Client: What surface does this nanobody cover on its target, a bacterial plasmid stabilization protein?

Target: MPKRIRIAAEAEEELRSAIAWYNERRPKLGDELYAEAVDALDRLRETPVGAVPAHGSTAVPAPGSTAKDPVWRVFLKRFPYSVVYMVKGEEIQVIAFAHFKRRPGYWRK

Starting nanobody: QVQLQESGGGLVQPGGSLRLSCAASGSTFFFDKMGWYRQAPGKQRELVAAINYFRFTKYADSVKGRFTISRDNAKNTVYLQMNSLKPEDTAVYYCTASVLSLKREYWGQGTQVTVSS

This is the structural model for those sequences.
């Protein structure tokens, strides 16, 4: 069963800022980032852990993940970002939209 | 089955305000874009406003500064606050919601907005 997506305010702002930044560099480039991010989120609803073979995305444990508090991430294909999330019941909680240069685990509470 | 239900239409005097709401039900789909179109008698249907999941917005030039679109992602609901209404805003207003990954767009039945003295 597909799960609901909930995106933390901090993650929303990270993606919003990235989209704006790419659009400033080249028209519509941020729109491409948006489309790739939406596609990744939609696939997480159906396959929150595991491989997404056709698109090259695989959910792997993220820095700071533990057996009691699993944290997962998937990498975007064309952009240097990952979607960092937790699975809580019927909900996927996106806690970061992390650029590769950010400190691993910065999304900790 | 996805259903879009508009509410908030009606009759209002020029200069007045209305707030339209549209809730999407019947699915847990991730609606990446929601919006409003309108159609006046004898005219082509036109975009009024659109908003994506991350709240980036787009407005028709004729409504900029007077209308504000917003959404509640938890409720899959989109809103249109319409201020400083003019007789030319009279139309049937249709809610839309789209799922990018399925290349599908859903439409409501429409709600009448009439701006008249």
């Amino acid at each position: 069963m597909p799960k609901r997506i909930r995106i933390a305010a901090e993650a929303e702002e990270e993606l919003r800022s990235a989209i704006a930044w790419y659009n400033e560099r080249r028209p519509k480039l941020g729109d491409e980032l948006y489309a790739e991010a939406v596609d990744a989120l939609d696939r997480l609803r159906e396959t929150p852990v595991g491989a997404v073979p056709a698109h090259g995305s695989t959910a792997v444990p993220a820095p700071g993940s533990t057996a009691k508090d699993p944290v997962w991430r998937v990498f975007l294909k064309r952009f240097p970002y990952s979607v960092v999330y937790m699975v809580k019941g019927e909900e996927i909680q996106v806690i970061a939209f992390a650029h590769f240069k950010r400190r691993p685990g910065y999304w900790r509470k | 089955q996805v259903q879009l239900q508009e509410s908030g239409g009606g009759l209002v005097q020029p200069g007045g305000s209305l707030r339209l709401s549209c809730a999407a039900s019947g699915s847990t789909f991730f609606f990446d874009k929601m919006g409003w179109y309108r159609q006046a008698p004898g005219k082509q249907r036109e975009l009024v406003a659109a908003i994506n999941y991350f709240r980036f917005t787009k407005y028709a030039d004729s409504v900029k500064g007077r209308f504000t679109i917003s959404r509640d992602n938890a409720k899959n609901t989109v809103y249109l606050q319409m201020n400083s209404l003019k007789p030319e805003d009279t139309a049937v207003y249709y809610c839309t919601a789209s799922v990018l990954s399925l290349k599908r767009e859903y439409w409501g039945q429409g709600t009448q907005v009439t701006v008249s003295s």

Consultant: It covers a largely hydrophobic face formed by helices and a neighboring strand. The target's Ile7, Leu15, Ile19, Tyr34, Val38 and Leu41 are bordered by charged Glu12, Arg16, Asp42 and Arg45. Every structure and binding effect here comes from calculation, and none is measured. Numbering is sequential along each chain, with no antibody scheme.

Client: What does F56Y+L100M do to the starting parent?

Consultant: It is predicted to be deleterious. In the parent, CDR2's Phe56 rests on the target's Arg16 and Ile19, and CDR3's Leu100 on Ala35 and Val38. An added hydroxyl or a more flexible chain might disturb those nonpolar contacts, but the variant has no reliable placement to examine.

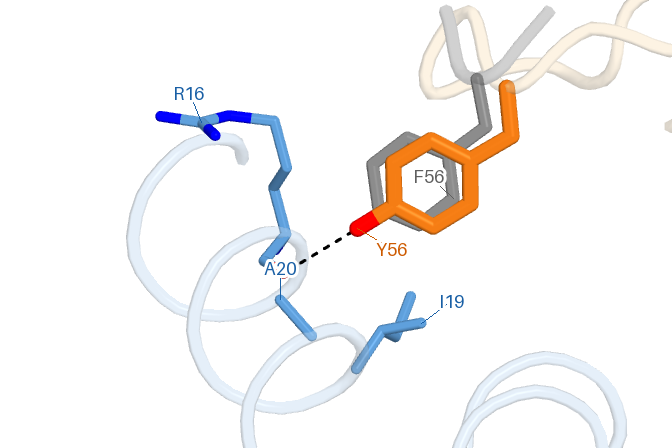
F56Y is shown by the target's Arg16, Ile19 and Ala20, with the old side chain gray, the new one orange and target residues blue. Here and below, any dashes link polar atoms that lie close in one sampled model; the text follows the consensus of the predictions, so the two can differ.

Client: And F29W+D32S, both in CDR1?

Consultant: That scores below the parent, with an uncertain binding mode. Phe29 only grazes the target's Arg45, whereas Asp32 lies against Val38 and makes a backbone hydrogen bond with Tyr34. Either tryptophan's bulk or the lost carboxylate could be responsible.

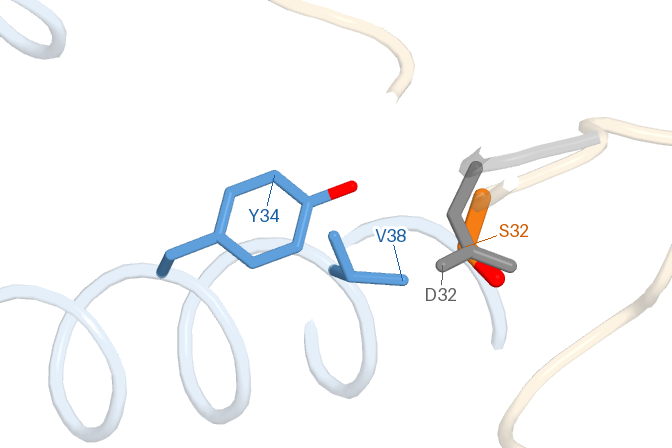
D32S is shown with the target's Tyr34 and Val38.

Client: What about F30L+N52S?

Consultant: The calculation favors it, so it becomes the parent. In CDR1, Phe30 covers the target's Val38 and Leu41, while Leu30 meets Leu41, Asp42 and Arg45. In CDR2, Ser52 retains asparagine's contact with Tyr34. The binder's Phe54 also gains Ala37, and its Arg55 a backbone hydrogen bond with Arg16. Smaller side chains may let the loops settle better, though the credit belongs to the pair.

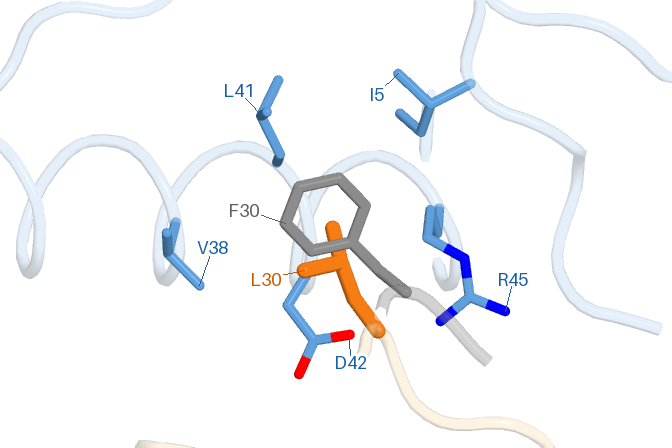
F30L is shown among the target's Ile5, Val38, Leu41, Asp42 and Arg45.

Client: How does F54L+S101V fare?

Consultant: The predicted effect is strongly negative, and no dependable structure emerges. CDR2's Phe54 nestles among the target's Ile7, Leu15, Tyr34, Ala37, Leu41 and Phe97, a pocket that leucine may underfill. Valine also removes the hydroxyl of CDR3's Ser101, which sits near the target's Asp42.

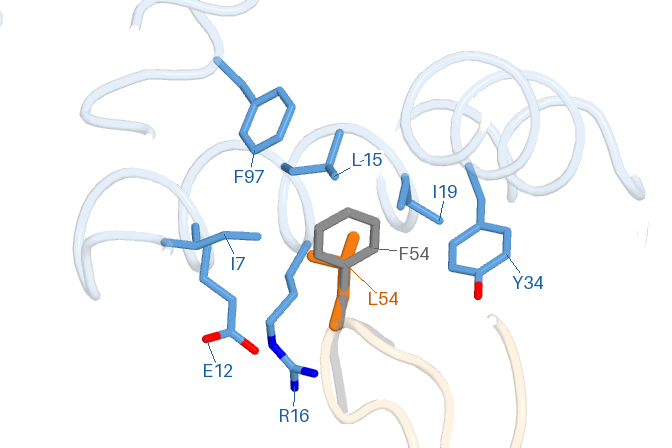
F54L, laid onto the earlier design's pose, is shown with target residues including Ile7, Leu15, Tyr34 and Phe97.

Client: What happens with F29N+F56D?

Consultant: It scores far below the parent and cannot be placed with confidence. Phe29 merely brushes the target's Asp42 and Arg45, but Phe56 covers Arg16 and Ile19. Aspartate might pair with that arginine, yet would be a poor cover for isoleucine.

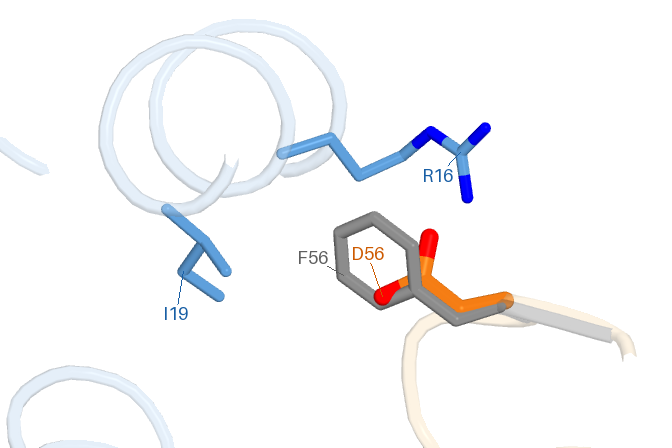
F56D, laid onto the earlier design's pose, is shown with the target's Arg16 and Ile19.

Client: And F54Y+R55T, in CDR2?

Consultant: The calculation strongly disfavors it, leaving the geometry unresolved. Tyrosine would bring a hydroxyl into the hydrophobic pocket that Phe54 fills, and threonine cannot reproduce Arg55's salt bridge to the target's Glu12. Either could be costly.

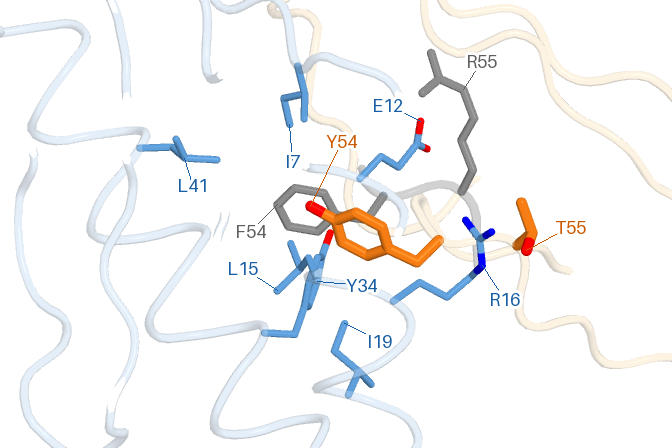
F54Y+R55T is shown with target residues including Ile7, Glu12, Leu15, Arg16 and Tyr34.

Client: What about K33I+Y53H?

Consultant: It is predicted to be highly deleterious. CDR1's Lys33 just skims the target's Tyr34, while CDR2's Tyr53 leans on Ile7 and Leu41. The more polar histidine may suit those aliphatic neighbors less well, but there is no trustworthy model to check.

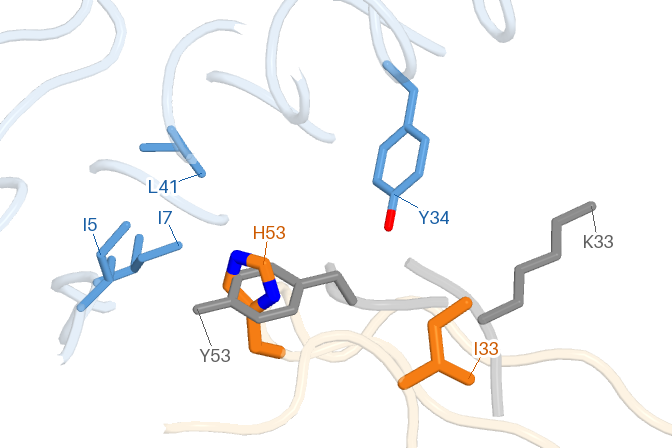
K33I+Y53H is shown with the target's Ile5, Ile7, Tyr34 and Leu41.

Client: How about L30M+Y53E?

Consultant: This also falls far below the parent, with no clear docking. Both original side chains touch the target's Leu41. Methionine stays nonpolar but loses leucine's branching, and glutamate would put a charge beside Leu41 and Ile7, which seems the likelier liability.

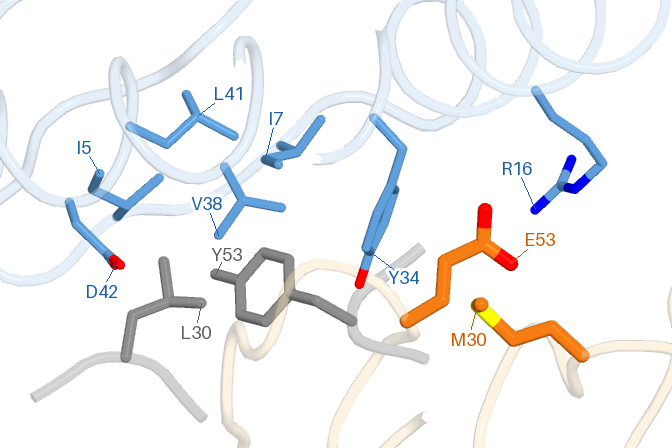
L30M+Y53E is shown with target residues including Ile7, Val38, Leu41 and Asp42.

Client: What does F29W do alone?

Consultant: Its predicted effect is sharply negative, and the binding mode becomes uncertain. Phe29's faint contacts with the target's Asp42 and Arg45 don't explain that. Perhaps the larger ring distorts CDR1, which could also apply to the earlier F29W+D32S variant.

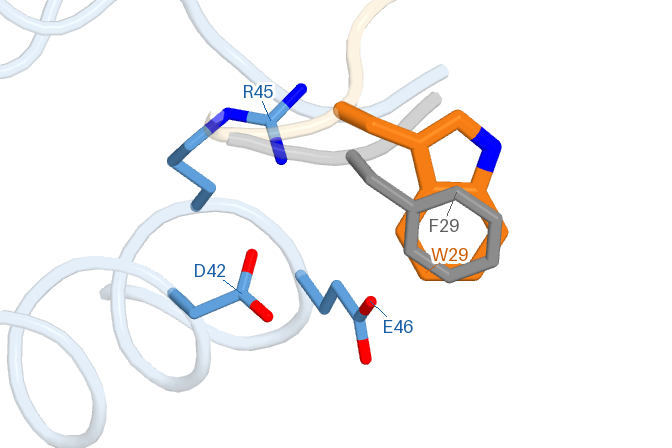
F29W, laid onto the earlier design's pose, is shown with the target's Asp42, Arg45 and Glu46.

Client: And F54L alone?

Consultant: It scores below the parent. Leu54 keeps the target's Leu15 and Tyr34 and the backbone hydrogen bond with Arg16, but loses Ile7, Ala37, Leu41 and Phe97. Elsewhere, the binder's Leu30 gains Ile5 and its Asp32 loses Val38. The pocket apparently needs the ring's reach. The drop is smaller than with F54L+S101V, suggesting that valine adds its own cost there.

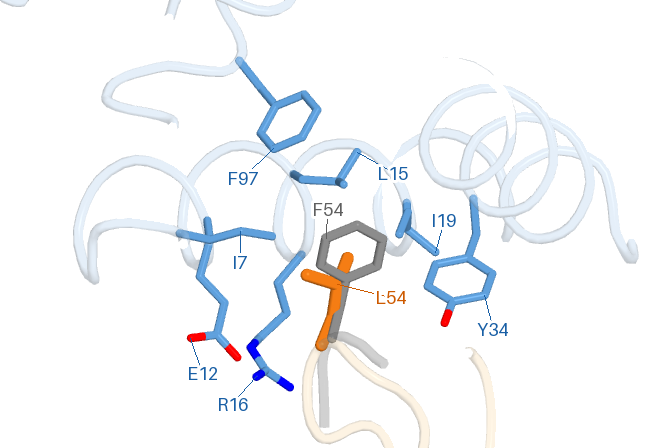
F54L is shown with target residues including Ile7, Leu15, Tyr34 and Phe97.

Client: What comes of F56V+L100S?

Consultant: It is heavily disfavored by the calculation, with no convincing placement. Both swaps shrink a hydrophobic side chain: Phe56 over the target's Arg16 and Ile19, and Leu100 against Ala35. Lost nonpolar coverage is a plausible cause.

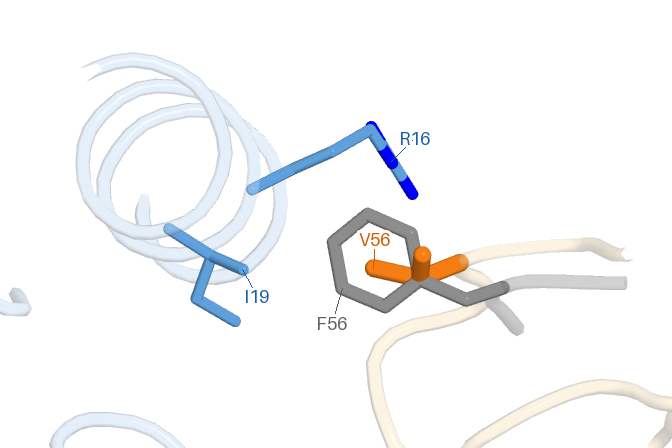
F56V is shown with the target's Arg16 and Ile19.

Client: And T28P+F56Y?

Consultant: The predicted effect is large and negative, and the arrangement is unclear. CDR1's Thr28 makes a backbone hydrogen bond with the target's Arg45, which proline might upset by constraining the loop. Tyrosine again adds a hydroxyl near Arg16 and Ile19, but without F56Y alone its share is unknown.

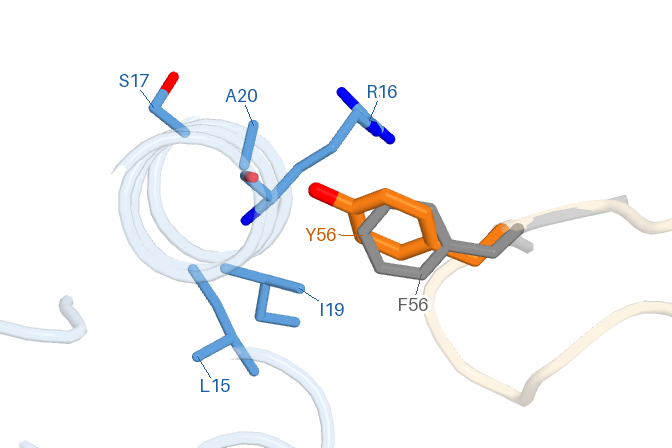
F56Y is shown with target residues including Leu15, Arg16 and Ile19.

Client: What about K58D, in CDR2?

Consultant: It is predicted to be strongly beneficial and is carried forward as the parent. Neither Lys58 nor Asp58 holds a lasting contact with the target, so contacts don't explain the gain. Reversing the charge might suit this arginine- and lysine-rich target at a distance, or help shape the loop.

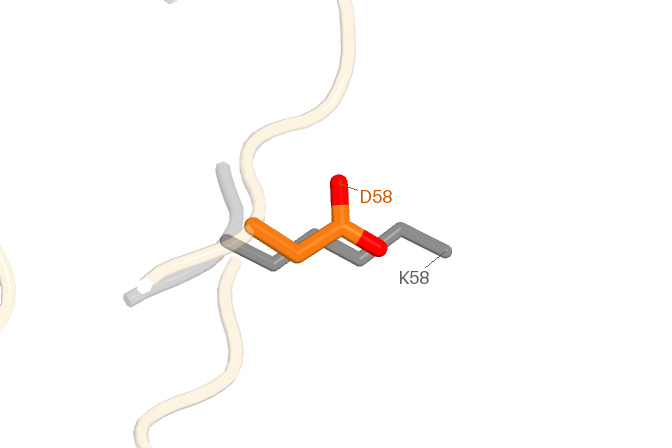
K58D is shown with no target residue close enough to be drawn.

Client: How does T28I+F29L compare?

Consultant: It scores far below the new parent. Ile28 preserves threonine's contact with the target's Pro2 and the backbone hydrogen bond with Arg45. However, Leu29 gives up Phe29's contact with Asp42 and only grazes Arg45. The binder's Leu30 loses a backbone hydrogen bond with Asp42 and its Asp32 loses Val38, although its Tyr53 gains Ile7. CDR1 seems to sit less snugly.

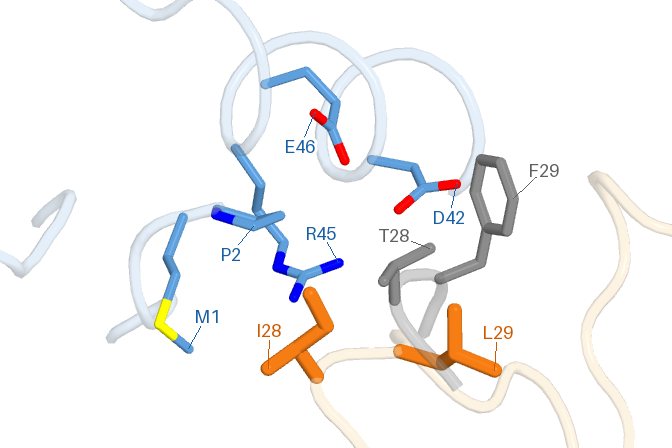
T28I+F29L is shown with the target's Met1, Pro2, Asp42, Arg45 and Glu46.

Client: And S52T+Y53I?

Consultant: The predicted effect is positive, making this the parent. Thr52 stays against the target's Tyr34, while Ile53 trades Tyr53's backbone hydrogen bond with Tyr34 for contact with Leu41. The binder's Phe54, Arg55 and Phe56 gain packing against Val38, Glu12 and Leu15, respectively. CDR1 gives up some contacts with Asp42 and Tyr34, so better seating of CDR2 presumably outweighs that loss. The two swaps can't be credited separately.

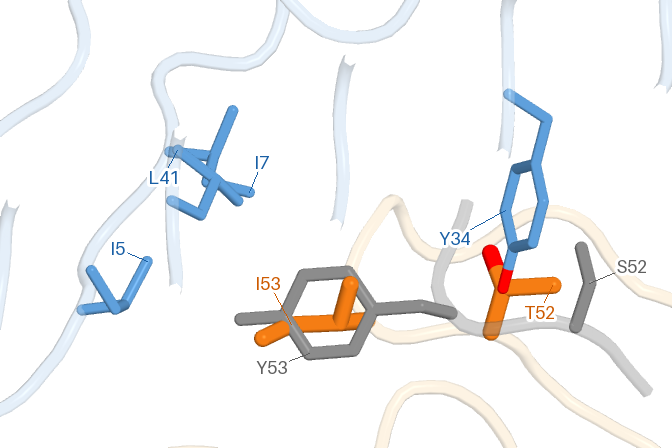
S52T+Y53I is shown with the target's Ile5, Ile7, Tyr34 and Leu41.

Client: What about F29D+E105T?

Consultant: It is predicted to be neutral, and the parent stays. Asp29, like Phe29, only brushes the target's Arg45, and CDR3's position 105 has no persistent target contact with either residue. In this setting, position 29 evidently need not be aromatic.

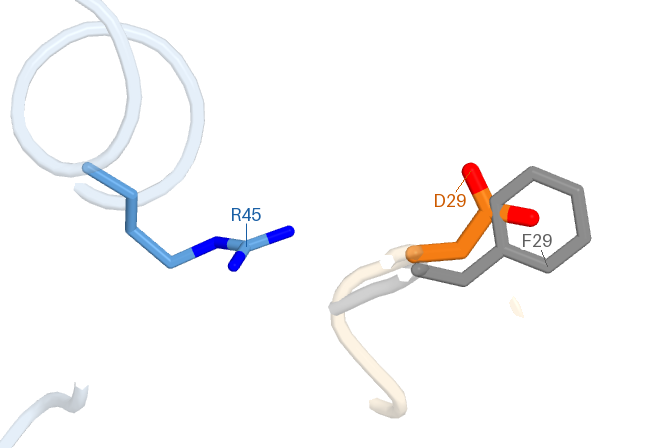
F29D is shown with the target's Arg45.

Client: Which design is best overall?

Consultant: The one carrying F30L+N52T+Y53I+K58D. It scores far above the start, and its interface is predicted with confidence.

Final nanobody: QVQLQESGGGLVQPGGSLRLSCAASGSTFLFDKMGWYRQAPGKQRELVAAITIFRFTDYADSVKGRFTISRDNAKNTVYLQMNSLKPEDTAVYYCTASVLSLKREYWGQGTQVTVSS

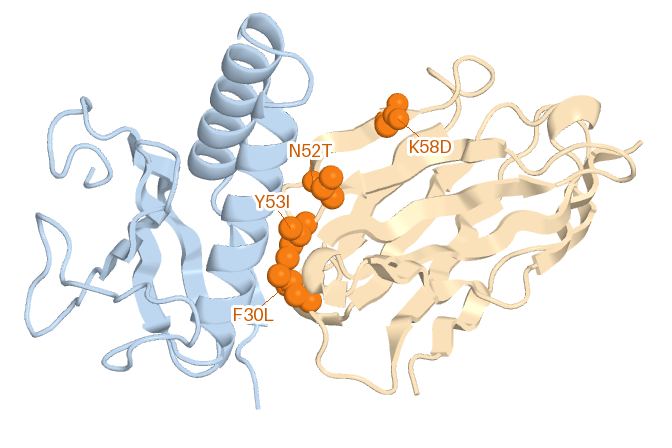
The whole final complex is shown with the target pale blue, the binder pale orange and side chains that differ from the start as orange spheres.

Client: So what does this target want from a binder?

Consultant: The predictions favor a hydrophobic center, with Phe54 filling the pocket lined by the target's Ile7, Leu15, Tyr34, Ala37, Val38, Leu41 and Phe97. Around it, the binder's Phe56 covers Leu15, Arg16 and Ile19, aliphatic Leu30 and Ile53 meet Leu41, small Thr52 touches Tyr34, and Leu100 covers Tyr34, Ala35 and Val38. The binder's polar anchors are Arg55, paired with Glu12, and Asp32 and Thr28, hydrogen-bonded to Tyr34 and Arg45. Away from the contacts, aspartate is favored over lysine at binder position 58.

The calculation disfavors shrinking Phe54 to leucine or enlarging Phe29 to tryptophan. On the weaker evidence of paired swaps, it also argues against polar or charged replacements at 53, 54 and 56, and against replacing Thr28, Arg55 or Leu100.